# Designing a nanobody against a Chloroflexota monooxygenase

The target is an antibiotic biosynthesis monooxygenase from Chloroflexota.

Target sequence: MPAYGCYVKFTTQPGQRDALVEHLLSAAAFIEKAAGCELYIINTSPTEPESVWVTEVWRSQEEHDASLTIEGAQAAIKQVLPLLAGSPEKIDVLPVGGKGLSLA

Starting nanobody, numbered sequentially: QVQLVESGGSLVQPGGSLRLSCAASGRIFNLFAIGWFRQAPGKEREFVAAIESSDGRTNYADSAKGRFTLSRDNTKNTVYLQMNSLKPDDTAVYYCAALFLWGSRPNEKLPLYWGQGTQVTVSS

Folding the sequences together gives this model.
């Protein structure tokens, strides 16, 4: 199974960046227990005060997709929605290797 | 609160046409792709078609291609599914759904909100 990665950009309503970061950090603690997650990093932008980026790597896309069906995941997503100014952007990638990853 | 409302389901003869409507709240209409799913008796719910909020790009299941057309009315926050050349196999409850970011393809998006469904029956 090929490894799966993505970059997700959230744009928040004015003043909501830090609230979104708190929600994502709570979700990251939950994701540490999910099968197949190799990397889950929440980033803010040095130039766009309402932007939050998430960097993800999973052993497979199937494991990433399964994480969205874990109990509570949809409820957590719904709690984030009021903070957003628009649809998140997502870029899918296929990780091939590098420092910091334990891909077989 | 109700966030998606379907309408337009009816009894039609084979070969007939029908237009379904999905009215959404302004937030739902602008934040999500809007998709149609259907469920025939005794079968699992299946993807039919979806339209993106950002650029209006559409995707159709193989069973719908060439017969069904999606469109958006941004002034009414409504998505329409025009169904032509209807067959008995199209008989199902049709559900509108708000699809959140999941993968790059519309059939891989996460349906977070569902309408209550509208019955389409194709029978002579």

All structures and binding effects here are computed, and none come from measurements.

## CDR1 and CDR3 near the target's L81 and S87

What happens when the binder's R changes to T at position 27 and W to N at position 102? R27 hydrogen-bonds to the target's L81 backbone, and W102 rests against its L68. Predicted binding strength is about the same. T27 makes no steady contact, while N102 meets the target's S87, which may offset the losses. The starting design remains the parent sequence.

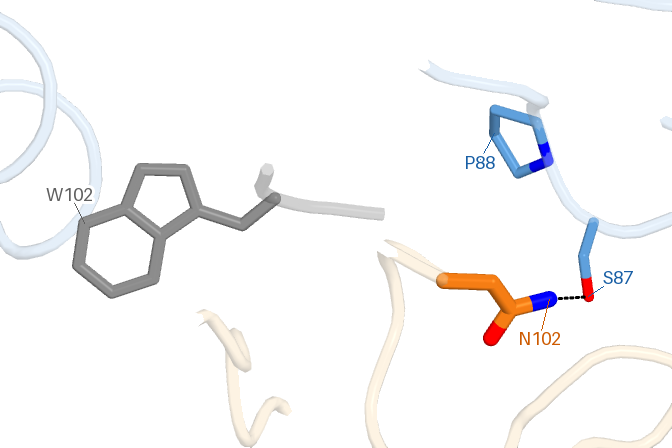
W to N at position 102 near the target's S87 and P88, with the old side chain gray and overlaid on the new pose, the new one orange and target residues blue. In every panel, a dashed line is a polar contact in that particular model; the text counts only contacts that most of the models share.

Are F to L at position 32 and G to R at position 103 a gain or a loss? F32 lies against the target's L81, and G103 has no steady partner. Seemingly a gain in predicted binding, so both carry forward. L32 keeps the L81 contact, and R103 has no steady partner either. Elsewhere, R27 loses its hydrogen bond, but W102, L112 and R105 gain contacts with the target's P88, I77 and D65 respectively, the last a salt bridge. The loops may sit better, though this candidate cannot separate the two mutations.

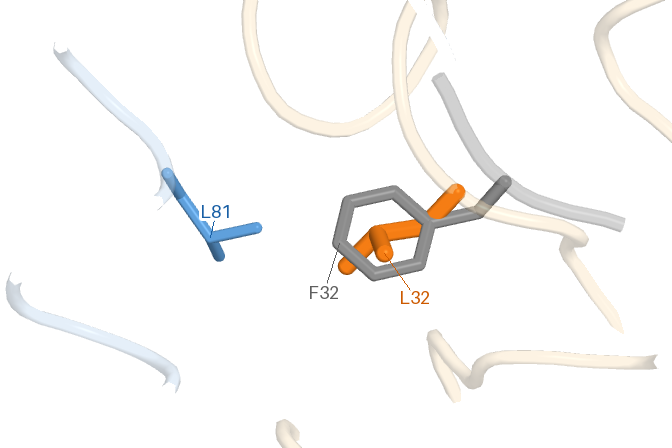
F to L at position 32, beside the target's L81.

Does L to Y at position 101 make a better binder? In the current parent sequence, L101 has no steady hold on the target. Yes, it is predicted to bind better, and the mutation is kept. Y101 lies against the target's S87, while R103 now hydrogen-bonds to the backbone at S87 and P88. These gains apparently outweigh the loss of the S104 hydrogen bond to target D92 and the R105 contacts with target Q61 and D65.

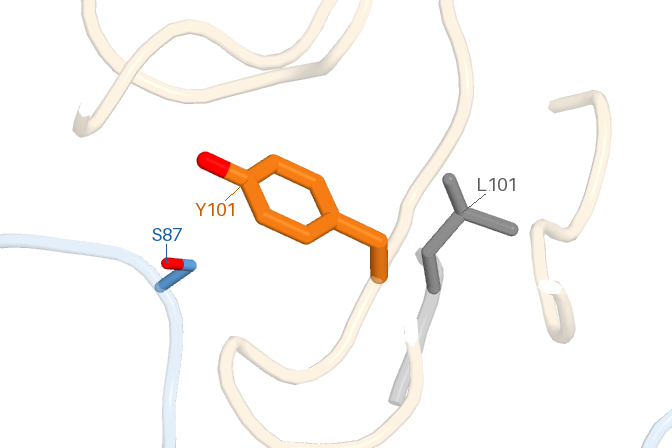
L to Y at position 101, beside the target's S87.

## CDR2 and the loops on either side

Is S to A at position 54 an improvement? This CDR2 serine makes no steady target contact. No, the predictions are roughly equal, and the parent sequence stays. Alanine finds no partner either, so the hydroxyl seems dispensable, although R105 loses contact with the target's D92.

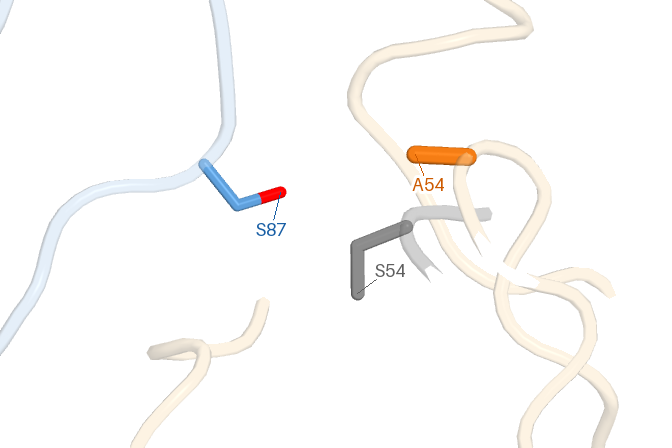
S to A at position 54, with the target's S87.

How do F to L at position 100 and E to H at position 108 affect binding? F100 sits against the target's I77, L81 and P88, while E108 is close to the like charge of its D65. Predicted strength is essentially unaffected, so neither is kept. L100 only grazes I77, H108 meets D65, and R103 lets go of S87 and P88. Relief from charge repulsion may be balancing the lost contacts.

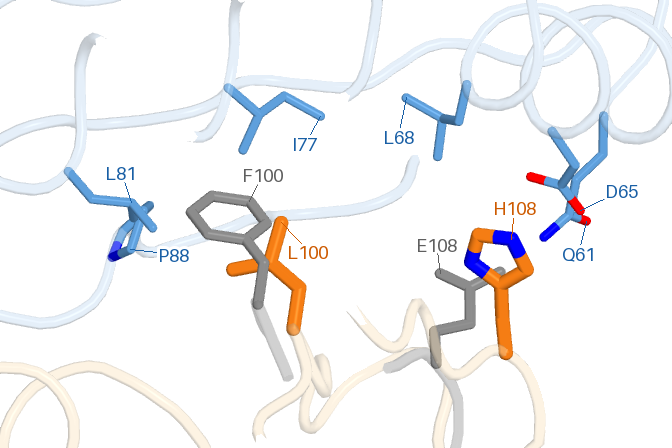
F to L at position 100 and E to H at position 108, with target residues including D65, I77, L81 and P88.

Is L to Q at position 32 a gain or a loss? L32 nestles against the target's L81. The model suggests a large loss, and leucine stays. Glutamine merely brushes L81, S87 and P88, while R103 loses its hydrogen bond to S87. A polar amide is probably a poor neighbour for the greasy L81 side chain.

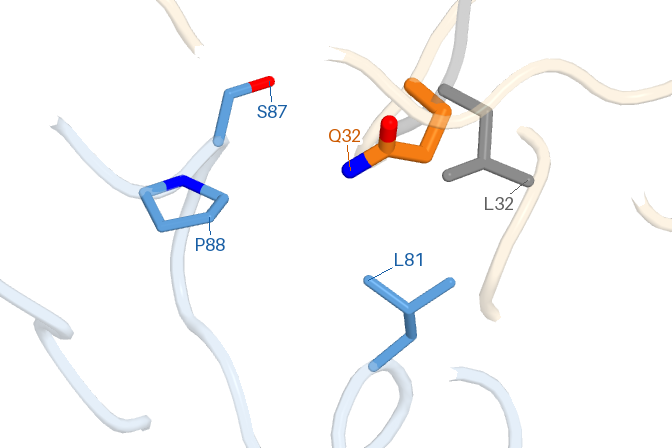
L to Q at position 32, near the target's L81, S87 and P88.

Do S to G at position 104 and E to V at position 108 give a better binder? S104 hydrogen-bonds to the target's K90 backbone, and E108 still faces its acidic D65. Yes, the candidate is predicted to bind better and becomes the parent sequence. G104 barely reaches K90, and V108 skims the target's D65 and L68, but R103 gains a backbone-to-backbone hydrogen bond with K90. Glycine may let the loop align with that strand, and valine removes a like charge. Either or both could be responsible.

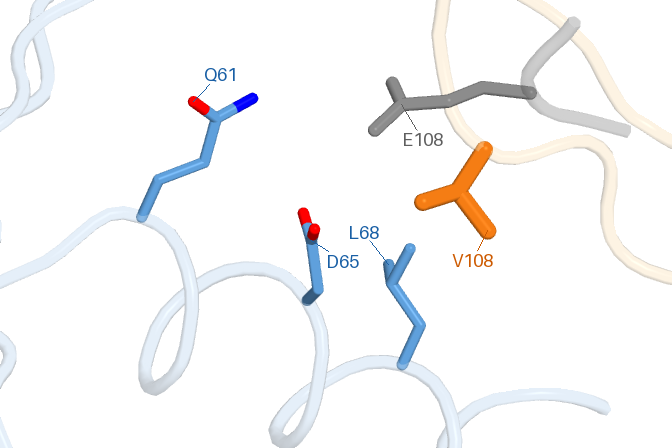
E to V at position 108, near the target's Q61, D65 and L68.

## CDR3 across the target's helices and strands

Are W to L at position 102 and L to Y at position 110 an improvement? W102 spans the target's L68, P88 and K90, and L110 rests on its Q74. No, they are a large predicted step backward and are dropped. L102 keeps only K90, while Y110 meets the target's T69 and hydrogen-bonds through its backbone to Q74. R27 and S53 gain hydrogen bonds, but L31 leaves target L81 and R103 leaves S87. The interface seems to shift, and neither mutation can be singled out.

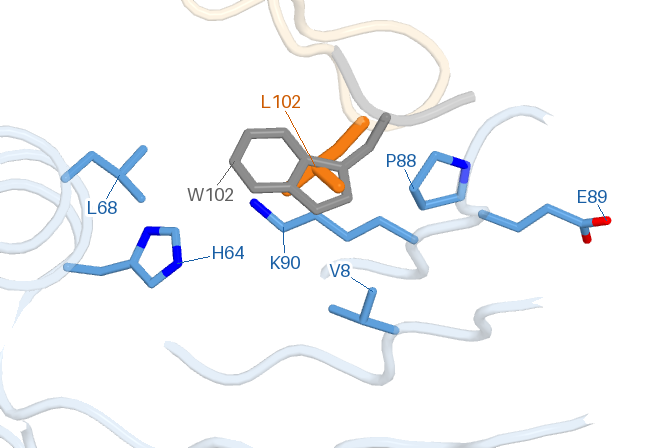
W to L at position 102, among target residues including L68, P88 and K90.

What is the effect of R to L at position 105 with L to K at position 112? R105 forms a salt bridge with the target's D92. L112 lies against its Q74 and K78, with a backbone hydrogen bond to K78. Predicted binding strength falls sharply, so the parent sequence stands. No reliable pose emerges, leaving only chemical inference: one mutation removes a charge pair, and the other puts a positive charge near a target lysine.

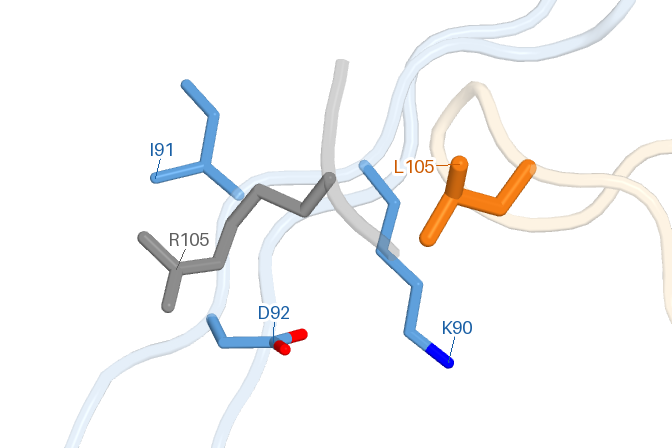
R to L at position 105, overlaid on the parent's pose near the target's K90, I91 and D92.

Is L to T at position 110 a gain or a loss? The leucine touches the target's Q74. Seemingly a loss in predicted binding, so it is not kept. Threonine touches both Q74 and T69, and other contacts appear, including an S53 hydrogen bond to the target's S87. However, Y101 loses packing against S87, R103 its hydrogen bond there, and W102 its contact with target L68. The smaller residue may let CDR3 slip.

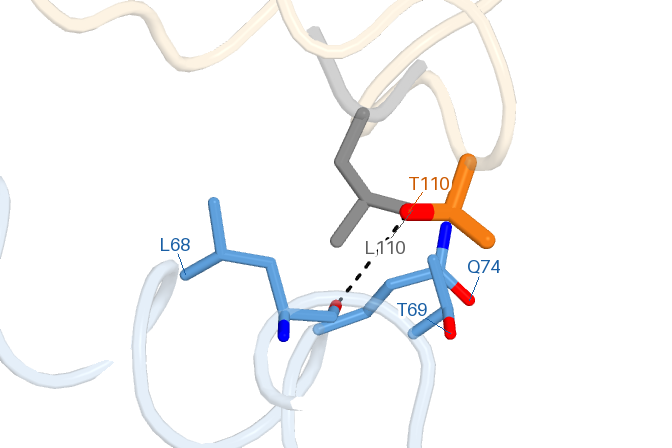
L to T at position 110, with the old binder overlaid, near the target's L68, T69 and Q74.

Does Y to W at position 101 make a better binder? Y101 both touches and hydrogen-bonds to the target's S87. No, it is predicted to be much poorer, and tyrosine stays. W101 has no steady contact, W102 leaves target L68, and R103 loses hydrogen bonds to S87 and K90. Tryptophan is bulkier and, like the original leucine, lacks a hydroxyl, so tyrosine's shape and polar tip probably both matter.

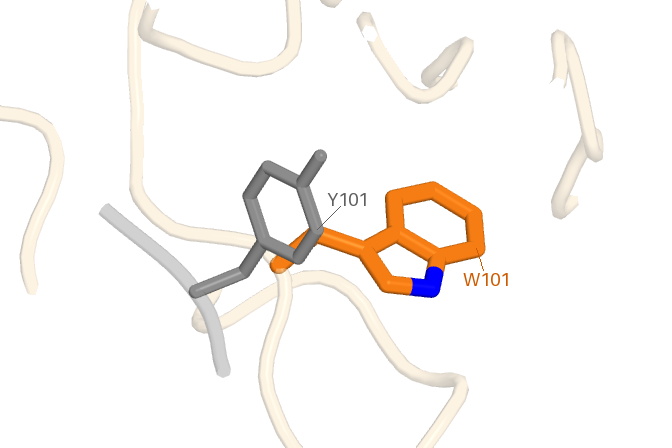
Y to W at position 101, with the old binder overlaid and no target residue close enough to draw.

Are V to H at position 108 and Y to R at position 113 an improvement? V108 lightly touches the target's D65 and L68, and Y113 lies against its K78. No, the prediction is far worse, and both are discarded. Neither new residue holds a steady contact. Histidine at 108 appeared in an earlier neutral pair, so suspicion leans toward R113, which replaces a ring beside K78 with a like charge.

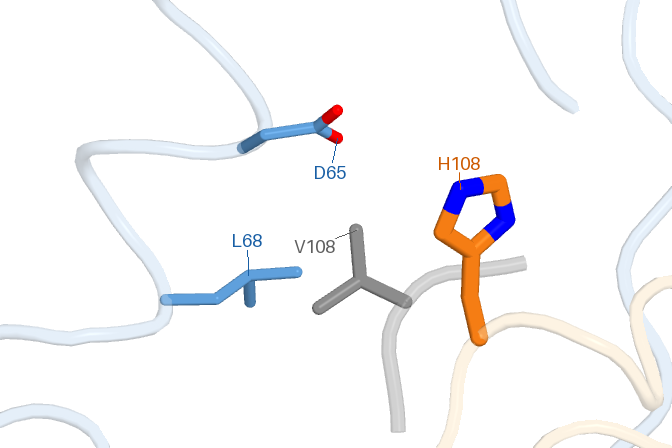
V to H at position 108, near the target's D65 and L68.

What does L to K at position 112 do alone? L112 holds the target's Q74 and K78 through side-chain packing and a backbone hydrogen bond to K78. Predicted binding weakens greatly, and leucine is retained. Again there is no trustworthy pose. Repulsion from K78 and lost hydrophobic packing are plausible causes. This mutation could account for the earlier pair's result, leaving the importance of R105 unsettled.

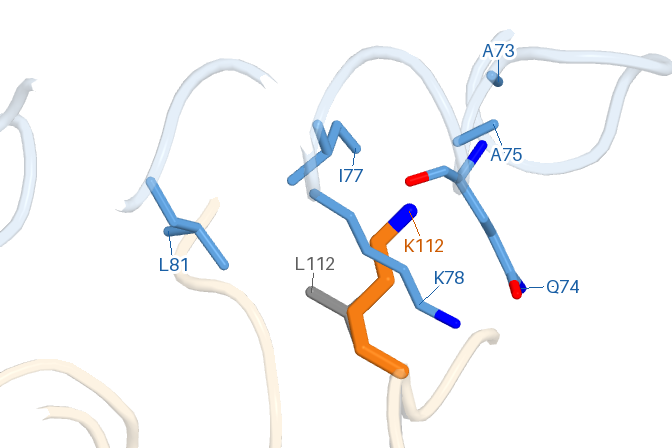
L to K at position 112, overlaid on the parent's pose near target residues including Q74, I77 and K78.

## Around the target's L81, E89 and K78

Is reverting L to F at position 32 a gain or a loss? L32 contacts the target's L81. The model points to a loss, so the reversion is dropped. Phenylalanine still reaches L81, but Y101 loses its hydrogen bond to target S87. The larger ring may nudge CDR3 aside. This isolates a predicted benefit of leucine, at least in the present sequence.

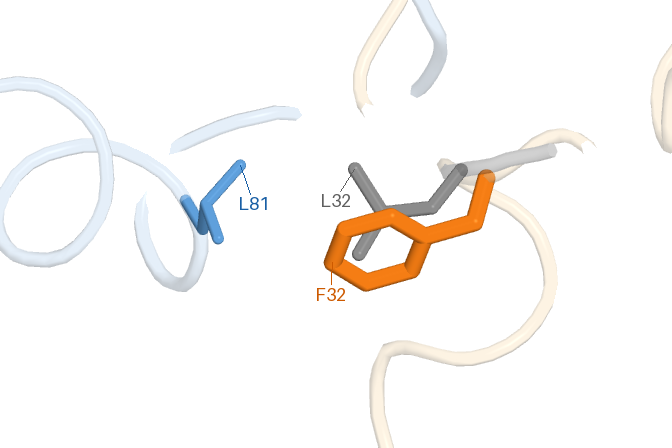
L to F at position 32, beside the target's L81.

Does R to I at position 103 give a better binder? R103 hydrogen-bonds to the target's backbone at S87, P88 and K90, and forms a salt bridge with its E89. No, it is predicted to be far poorer, and arginine stays. I103 only grazes the target's D65 and K90, and Y101 leaves S87, although R27 gains contacts at L81 and P82. Isoleucine lacks arginine's reach and charge, which probably help hold the backbone pairing in place.

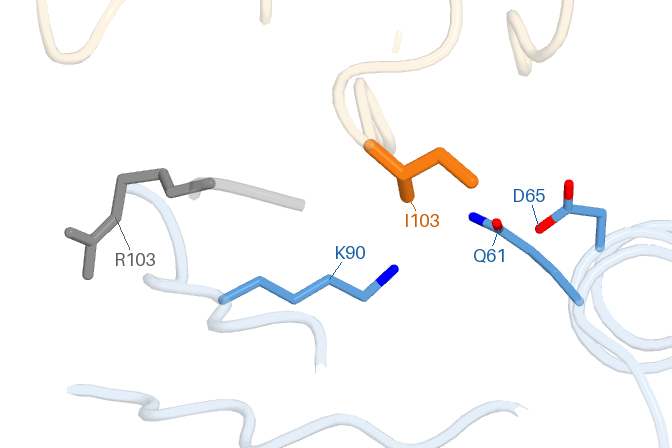
R to I at position 103, with the old binder overlaid, near the target's Q61, D65 and K90.

Are N to S at position 107 and V to I at position 108 an improvement? N107 has no steady partner, and V108 skims the target's D65 and L68. No, predicted binding is roughly equal, so the parent sequence is unchanged. S107 stays unengaged, and I108 settles against D65. A little more hydrocarbon beside an acid probably offers little.

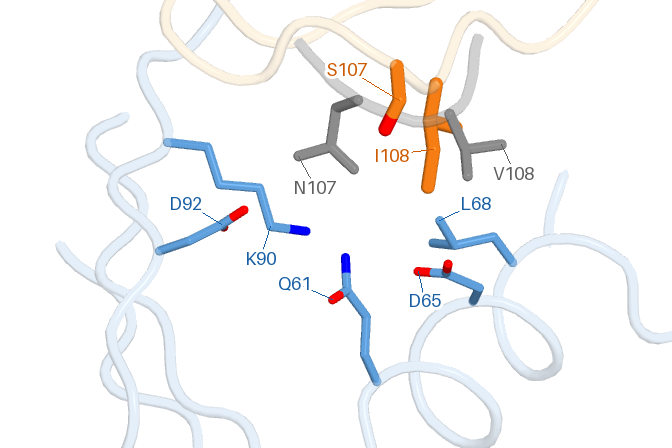
N to S at position 107 and V to I at position 108, with target residues including D65, L68 and K90.

How does Y to S at position 113 affect binding? The tyrosine rests against the target's K78. Predicted strength drops steeply, and the mutation is not kept. No dependable pose is found, so contacts cannot explain the drop. Since arginine also fared badly here, albeit in a pair, the ring may be needed to cover the lysine's hydrocarbon stem.

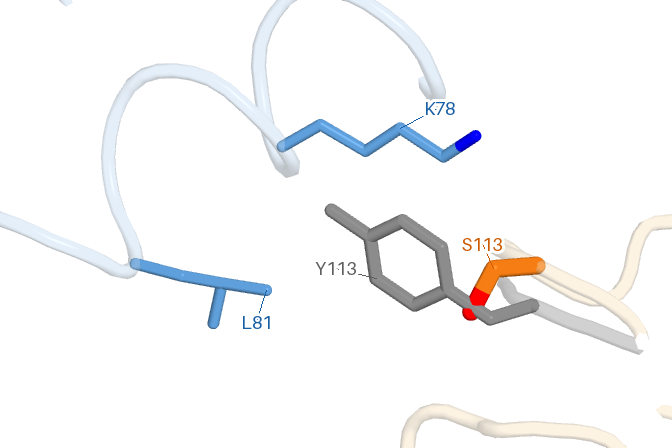
Y to S at position 113, near the target's K78 and L81.

## The interface as a whole

The best design carries F to L at position 32, L to Y at 101, G to R at 103, S to G at 104 and E to V at 108. It is predicted to bind far better than the starting nanobody, with moderate confidence in the modelled interface.

Its sequence: QVQLVESGGSLVQPGGSLRLSCAASGRIFNLLAIGWFRQAPGKEREFVAAIESSDGRTNYADSAKGRFTLSRDNTKNTVYLQMNSLKPDDTAVYYCAALFYWRGRPNVKLPLYWGQGTQVTVSS

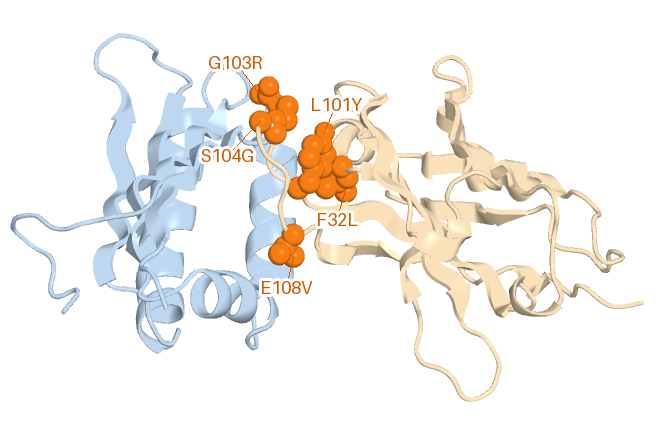
The final complex, with the target pale blue, the binder pale orange and side chains that differ from the start as orange spheres.

The predictions favor a binder that grips the target's S87 to K90 stretch, using tyrosine at 101 against S87 and arginine at 103 for backbone hydrogen bonds and the E89 salt bridge. They also favor hydrophobic cover for the neighbouring helix: leucine at 32 on target L81, leucine at 110 on Q74, and leucine at 112 and tyrosine at 113 on K78. F100, W102 and R105 add modelled contacts, but none was mutated alone. Positions 54 and 107 look tolerant, and 108 appears to suit an uncharged residue near the target's D65.

The predictions argue against a polar or aromatic side chain at 32, tryptophan at 101, a hydrophobic replacement for R103, small polar residues at 110 or 113, and positive charge beside the target's K78.